Client: The target is a UBX domain-containing protein from Bilateria, or possibly one domain of it: MPGIFSFGLIYISDPQTSLMIRFPDGNKQQLAVSRKSKLMALVLYVAENGFSNERYELVTNFPRRKLSYMDFELTLEDVGLYPQESVFVQAR

The starting antibody Fv, numbered sequentially along each chain, is: VH: QVQLQESGPGLVKPSQTLSLTCTVSGGSIISPYYYWSWIRQPPGKGLEWIGVIDLDGDTLYSPSLKSRVSISWDTSKNQFSLKLSSVTPADTAVYYCARVAILPKTAFFDYWGQGTMVTVSS VL: QSALTQPPSVSGTPGQSVTISCAGANNDIELGNFVSWYQQLPGTAPKLMIYKVSIRASGIPDRFSGSKSGNTASLTISGLQAEDEADYYCASLTENNIWVFGTGTKLTVL

Co-folded model of the target and the binder:
């Protein structure tokens, strides 16, 4: 089941994940999206919020992982962004 | 299969800088799925973690060694290196390099070099 | 951040079970999944035995098992064999992404 490629909202019966996206300016957004969403969709969502993949990367805090270098065809579940996770946006 | 091999001088004088290199074969050190670590073991004693470096060159160090340690890399040679400054005889140990596998919900040291003995003595 | 505490030594006879404890691991559900166990035979590098508390590394016999209760992880070796005589270390990743090894346990097979 593909996720909806937009600002992170997927209206399906698939298991969801709760992500806290933390931006470099101190702003944060909480998203509830399908775990089956592709990592690419998250990267594009962040880019549409003004933080392009060319200049910014996505990082988790524990363990510290650089998500923006992984295979973007992996799902959020595949990269462990479930059932809840913080994702930090930082300059490259 | 990934293999790690330590190299460097086996004898270092007090107050000098200990410098070691780990050569990685069978896989690239540029990977978002791994960290690269140094660990040491004084003769007859336990394992002590020194630090890690990731694909971007970002490092984390043991708090007890942070002021004296530097880990760096040379991606063109597929190597990462340890420098430990101002050594004393207490820094005498077998030094290991190791790969840290980073999975979604866990991490561990999956491959280790054979270790190299470094003696700090006049 | 304290080192993880292990008994200095344990012993057993062939065919019996022994358990090696590792105290001080984080009891948080997510952080506590970073416990791993290493066997070090004399004169050799450590070898991964168990990761994520209880998952055996490839090629490790099922007589090696791991568990955790609260802040104490355990490695259990059933059907003890002479070749199991070695030093054993636990390791854990702390909340600051700092690794800590256990103090080490010498296993003697009698």
């Amino acid at each position: 089941m593909p996720g909806i490629f937009s600002f992170g909202l997927i209206y399906i019966s698939d298991p969801q994940t709760s992500l806290m996206i933390r931006f470099p300016d101190g702003n944060k957004q909480q998203l509830a999206v399908s775990r089956k969403s592709k990592l690419m969709a998250l990267v594009l969502y962040v880019a549409e919020n003004g933080f392009s993949n060319e200049r910014y990367e996505l990082v988790t805090n524990f363990p510290r992982r650089k998500l923006s270098y992984m295979d973007f065809e992996l799902t959020l579940e595949d990269v462990g962004l479930y059932p809840q996770e913080s994702v930090f946006v930082q300059a490259r | 299969q990934v293999q790690l091999q330590e190299s460097g001088p086996g004898l270092v004088k007090p107050s000098q800088t200990l410098s070691l290199t780990c050569t990685v074969s069978g896989g690239s050190i540029i990977s978002p799925y791994y960290y690269w670590s140094w660990i040491r073991q004084p003769p007859g004693k336990g394992l002590e973690w020194i630090g890690v470096i990731d694909l971007d060159g970002d490092t984390l160090y043991s708090p007890s060694l942070k002021s004296r340690v530097s880990i760096s890399w040379d991606t063109s040679k597929n190597q990462f290196s340890l420098k430990l400054s101002s050594v004393t005889p207490a820094d005498t140990a077998v030094y290991y390099c190791a790969r840290v596998a980073i999975l979604p919900k866990t991490a561990f040291f999956d491959y280790w070099g054979q270790g190299t003995m470094v003696t700090v003595s006049s | 951040q304290s080192a993880l505490t292990q008994p200095p030594s344990v012993s057993g006879t062939p065919g019996q079970s022994v358990t090696i404890s590792c105290a001080g691991a984080n009891n948080d559900i997510e952080l506590g999944n970073f416990v791993s166990w290493y066997q070090q035979l004399p004169g050799t590098a450590p070898k991964l035995m168990i990761y994520k508390v209880s998952i055996r590394a490839s090629g490790i016999p099922d007589r090696f098992s791991g568990s955790k209760s609260g802040n104490t992880a355990s490695l259990t070796i059933s059907g003890l064999q002479a070749e199991d005589e070695a030093d054993y270390y636990c390791a854990s990743l702390t909340e600051n992404n700092i690794w800590v090894f256990g103090t080490g346990t010498k296993l003697t097979v009698l």

Consultant: All structures and effects here are computed, resting on how a predicted interface is rated rather than on measurement.

Client: In CDR-H2, H:Asp56 forms a salt bridge with the target's Lys66, hydrogen-bonds to and rests against its Tyr69, and lies near its like-charged Glu57. Is predicted binding tighter or looser after H: aspartate 56 to glutamate?

Consultant: Tighter, by prediction, so this becomes the current lead. Glutamate keeps those interactions and also packs against Lys66, probably thanks to its extra methylene. Target residues carry no H: or L: prefix throughout.

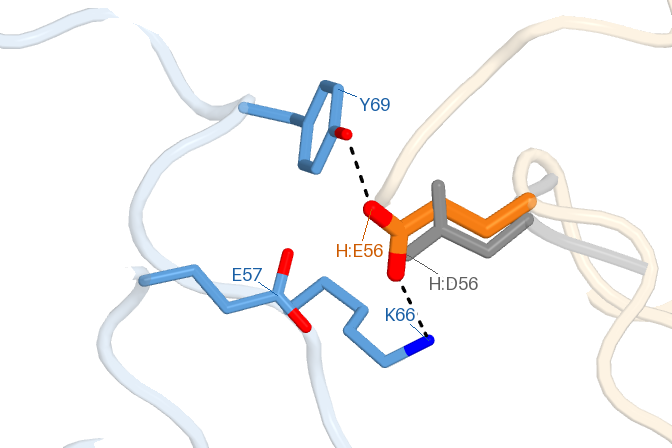
H: aspartate 56 to glutamate beside Glu57, Lys66 and Tyr69, with the old side chain gray, the new orange and the target blue. Throughout, dashed lines are the polar contacts of just the one model drawn; the text counts only contacts that most of the models share.

Client: H:Pro32, in CDR-H1, rests on Tyr69 and Met70. Would H: proline 32 to tryptophan be predicted to bind less well than the current lead?

Consultant: Yes, far weaker binding is predicted. Tryptophan keeps both contacts, reaches Asp71 and hydrogen-bonds to the Tyr69 backbone, but H:Tyr33 loses its bond to the Asp71 backbone. The bulky ring may displace the loop.

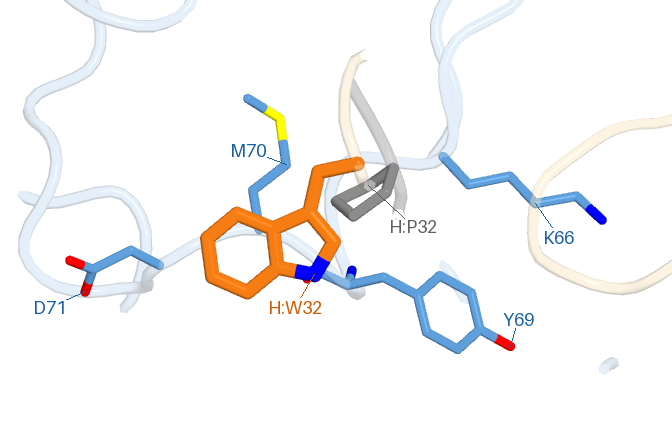
H: proline 32 to tryptophan, with Tyr69, Met70 and Asp71.

Client: H:Leu103 in CDR-H3 grazes Pro63, and L:Leu31 in CDR-L1 leans on Phe62. Is predicted affinity gained or lost with H: leucine 103 to isoleucine plus L: leucine 31 to phenylalanine?

Consultant: Neither, in the model, so the current lead stays. Neither new residue holds a lasting contact, suggesting the original contacts are dispensable.

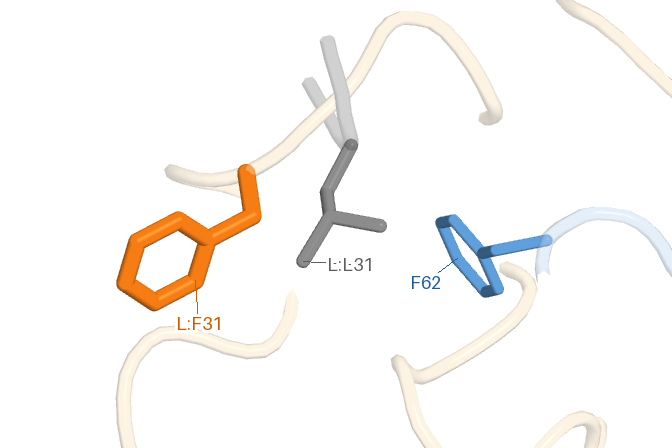
L: leucine 31 to phenylalanine, with Phe62.

Client: H:Tyr35, in CDR-H1, hydrogen-bonds to the Arg64 backbone. Would H: tyrosine 35 to aspartate outcompete the current lead?

Consultant: It is predicted to, and we carry it forward. Aspartate hardly reaches Arg64, but H:Asp54 gains a salt bridge there. Removing the ring may let the arginine settle among the binder's acidic groups.

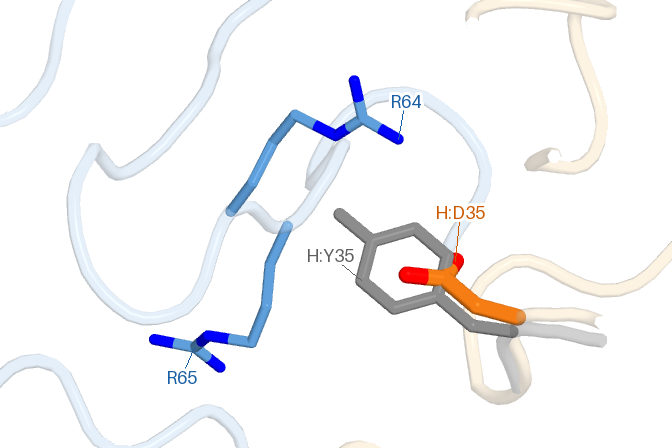
H: tyrosine 35 to aspartate, with Arg64 and Arg65.

Client: H:Asp54, in CDR-H2, now pairs with both Arg64 and Lys66. Would H: aspartate 54 to glutamate be expected to raise or lower binding?

Consultant: Lower it, most likely. Glutamate keeps only the Arg64 bridge, and H:Leu60 comes off that arginine. The shorter acid seems better placed to serve both positive charges.

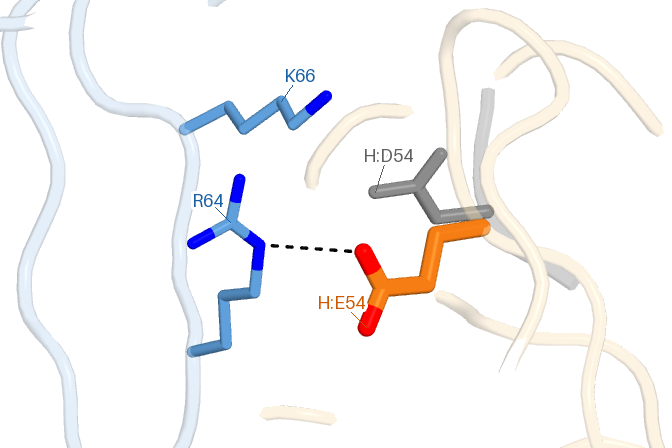
H: aspartate 54 to glutamate, with Arg64 and Lys66.

Client: H:Leu60, in the same loop, lies against Arg64. How does modelled binding shift, if at all, with H: leucine 60 to glutamate?

Consultant: It doesn't shift appreciably in the prediction. Glutamate finds no stable partner, and H:Asp54 loses its Arg64 bridge. Those contacts alone evidently don't explain the outcomes.

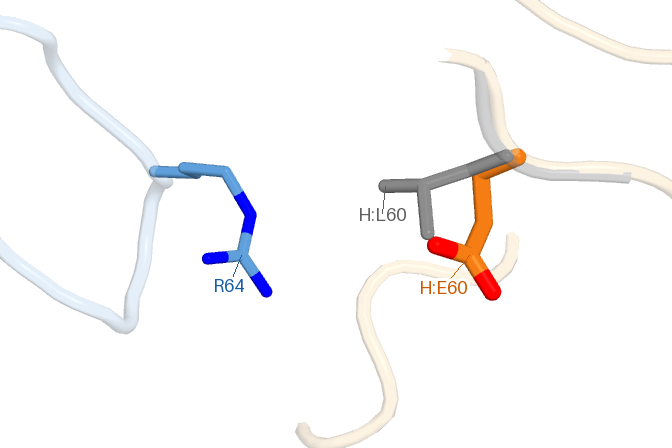
H: leucine 60 to glutamate, with Arg64.

Client: H:Tyr33 in CDR-H1 sits on Met70, and L:Phe34 in CDR-L1 covers Phe62 and Pro63. Tighter or looser after H: tyrosine 33 to phenylalanine with L: phenylalanine 34 to tryptophan?

Consultant: Much looser, as modelled. Both rings keep the same partners, so the contacts offer no explanation. The missing hydroxyl, the larger ring or both could be responsible.

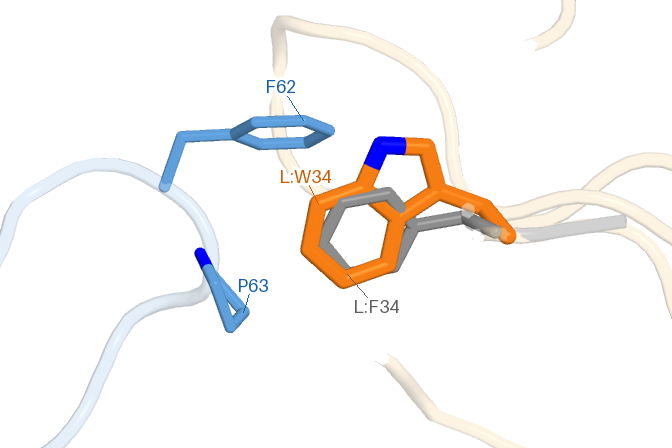
L: phenylalanine 34 to tryptophan, with Phe62 and Pro63.

Client: L:Leu93, in CDR-L3, also covers Phe62 and Pro63, while H:Leu60 meets Arg64. Would the mutant with H: leucine 60 to tyrosine plus L: leucine 93 to alanine be expected to bind less well?

Consultant: Yes, weaker binding is predicted. Tyrosine packs against Arg64 and adds a hydrogen bond, but alanine only brushes Phe62, though L:Glu95 now contacts it. Lost hydrophobic cover is a plausible cause, but the mutations aren't separated.

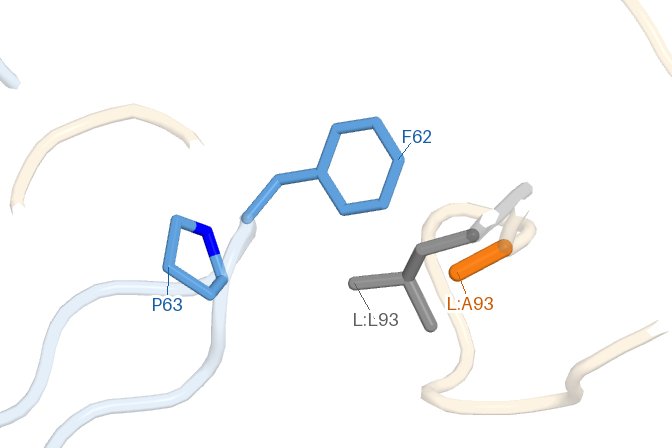
L: leucine 93 to alanine, with Phe62 and Pro63.

Client: H:Tyr33 touches Met70, and H:Glu56 holds Lys66 and Tyr69. Is computed affinity lost or gained with H: tyrosine 33 to lysine plus H: glutamate 56 to tyrosine?

Consultant: Predicted affinity falls sharply, and there is no trustworthy bound arrangement to read contacts from. The pair removes an acid and adds a base near a positive stretch of target, which may be unfavorable.

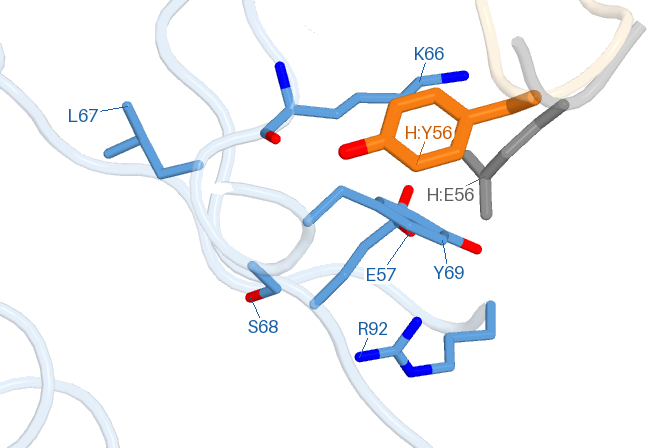
H: glutamate 56 to tyrosine, overlaid on the earlier design's pose near Glu57, Lys66 and Tyr69.

Client: H:Leu103 just skims Pro63 and Arg65. Would H: leucine 103 to serine outcompete the current lead?

Consultant: Plausibly not; they look evenly matched in the model. Serine skims the same residues, and L:Asn97 gains packing on Arg64. This side chain probably contributes little.

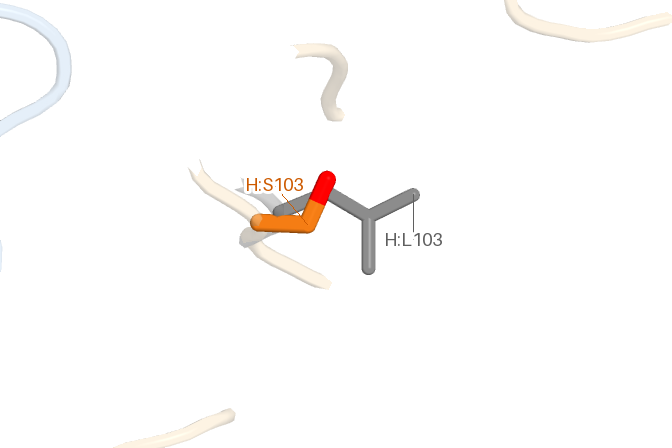
H: leucine 103 to serine, with no target residue close enough to draw.

Client: H:Leu55, in CDR-H2, nestles against Lys66 and Tyr69, and H:Tyr33 against Met70. Would H: tyrosine 33 to arginine with H: leucine 55 to isoleucine be expected to raise or lower binding?

Consultant: Lower it, most likely. Arginine leaves Met70 and merely grazes Leu74, while isoleucine retains only Tyr69. Either packing loss could matter, despite a new contact between H:Pro104 and Arg65.

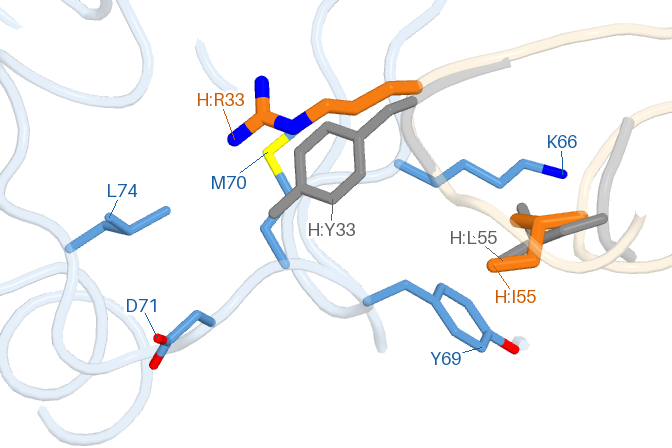
H: leucine 55 to isoleucine and H: tyrosine 33 to arginine, with Lys66, Tyr69, Met70 and Leu74.

Client: With H:Pro32 on Tyr69 and Met70, and H:Leu103 at the fringe, how does modelled binding shift for H: proline 32 to glutamate plus H: leucine 103 to serine?

Consultant: Downward, by prediction. Both keep their partners and some packing appears elsewhere, but H:Tyr33 loses Met70. Serine alone is neutral, so glutamate is the likelier cause, perhaps too long and charged for this spot.

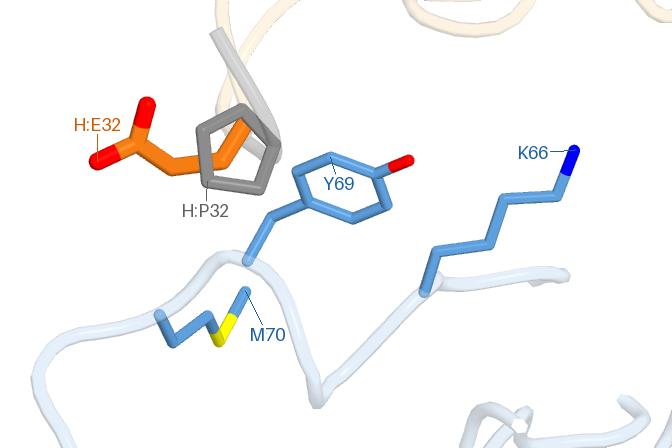
H: proline 32 to glutamate, with Tyr69 and Met70.

Client: At that same contact with Tyr69 and Met70, tighter or looser after H: proline 32 to alanine?

Consultant: Neither, really, as computed, and proline stays. Alanine keeps both contacts. Alongside tryptophan and glutamate, this suggests compactness matters more than proline's ring.

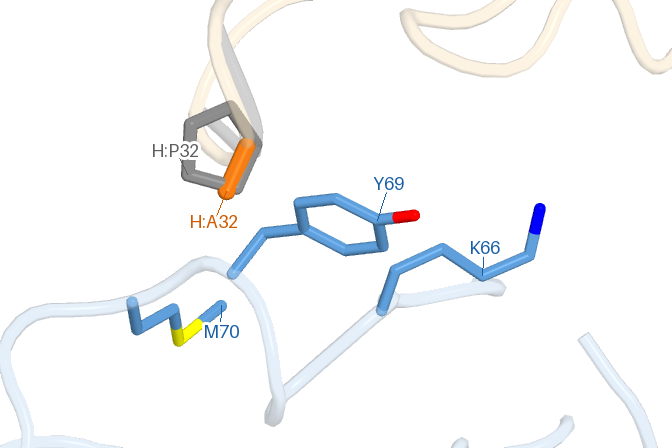
H: proline 32 to alanine, with Tyr69 and Met70.

Client: H:Glu56 pairs with Lys66 and hydrogen-bonds to Tyr69. Would H: glutamate 56 to tyrosine alone be expected to bind less well than the current lead?

Consultant: Yes, far weaker binding is predicted, again without a reliable model of the complex. This mutation suffices to account for the earlier double mutant's drop. Tyrosine cannot form the salt bridge and may be too bulky.

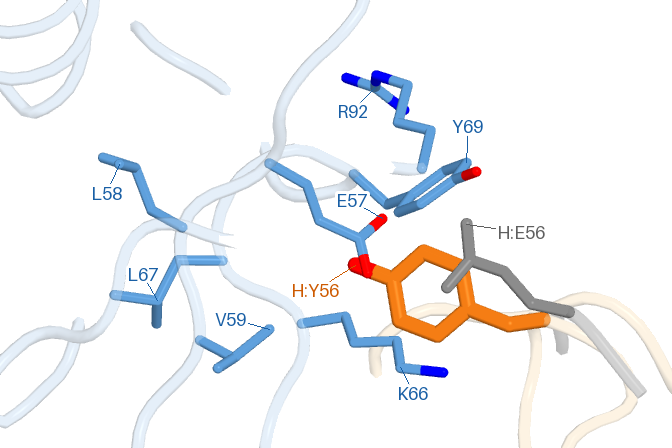
H: glutamate 56 to tyrosine, overlaid on the earlier design's pose near Glu57, Lys66, Tyr69 and Arg92.

Client: In CDR-H3, H:Ala101 has no persistent target contact, and H:Ile102 lies on Pro63 and Arg65. Is computed affinity lost or gained with H: alanine 101 to lysine plus H: isoleucine 102 to leucine?

Consultant: It gains predicted affinity and becomes the current lead. Lysine stays off the target, leucine keeps both partners, and H:Ala107 now meets Pro63, though contacts with Arg64 and Val79 are lost elsewhere. The loop may sit better, but neither mutation can be credited alone.

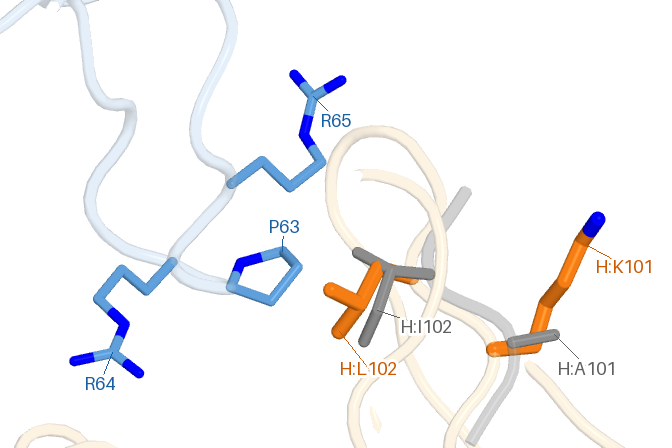
H: isoleucine 102 to leucine and H: alanine 101 to lysine, with Pro63, Arg64 and Arg65.

Client: L:Thr94, in CDR-L3, scarcely touches Phe62. Would L: threonine 94 to serine outcompete the current lead?

Consultant: Plausibly not; they are predicted to be level. Serine is equally peripheral, so the methyl group seems unimportant.

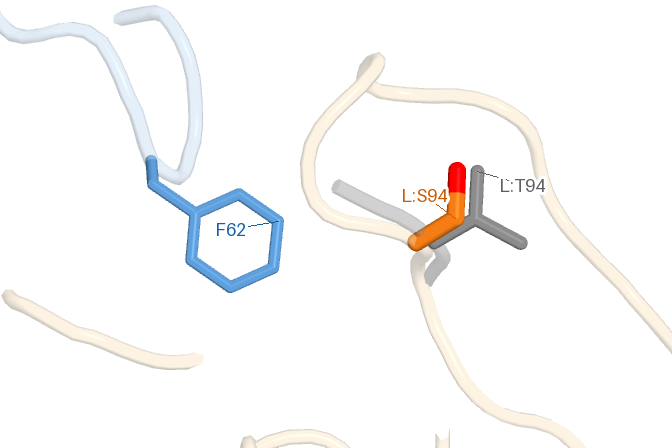
L: threonine 94 to serine, with Phe62.

Client: H:Leu102 packs against Pro63 and Arg65. Would H: leucine 102 to serine be expected to raise or lower binding?

Consultant: Lower it greatly, most likely. Serine keeps only Arg65. H:Ala107 also leaves Pro63, H:Leu55 leaves Lys66, and the H:Asp54 bridge to Arg64 breaks, though L:Asn97 regains a bond to the Arg64 backbone. A sizeable hydrophobic side chain here seems to steady the wider interface.

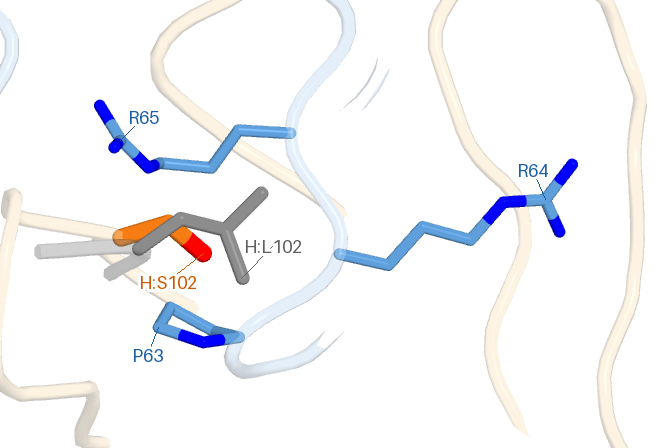
H: leucine 102 to serine, with Pro63, Arg64 and Arg65.

Client: Which design comes out best?

Consultant: The one carrying H:Asp35, H:Glu56, H:Lys101 and H:Leu102, predicted to bind far better than the start, with a confidently modelled interface: VH: QVQLQESGPGLVKPSQTLSLTCTVSGGSIISPYYDWSWIRQPPGKGLEWIGVIDLEGDTLYSPSLKSRVSISWDTSKNQFSLKLSSVTPADTAVYYCARVKLLPKTAFFDYWGQGTMVTVSS VL: QSALTQPPSVSGTPGQSVTISCAGANNDIELGNFVSWYQQLPGTAPKLMIYKVSIRASGIPDRFSGSKSGNTASLTISGLQAEDEADYYCASLTENNIWVFGTGTKLTVL

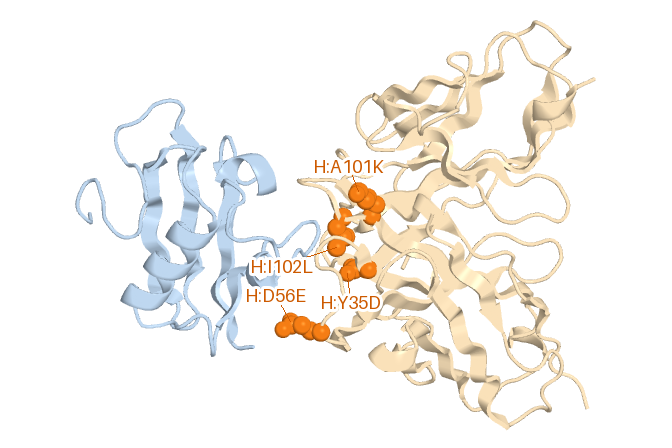
The final complex, target pale blue and binder pale orange, with changed side chains as orange spheres.

Client: What does this target want from a binder?

Consultant: The predictions favor acids facing Arg64 and Lys66: aspartate at H:54 and glutamate at H:56, with H:Asp58 also pairing with Lys66, and aspartate over tyrosine at H:35. They favor hydrophobic cover on Pro63 from H:Leu102, alongside H:Lys101, and a compact residue at H:32 against Tyr69 and Met70. H:Tyr33, H:Leu55, L:Phe34 and L:Leu93 look worth keeping, though that evidence comes only from paired mutations. H:103 and L:94 appear tolerant.

They disfavor tryptophan and probably glutamate at H:32, the longer acid at H:54, tyrosine at H:56 and serine at H:102.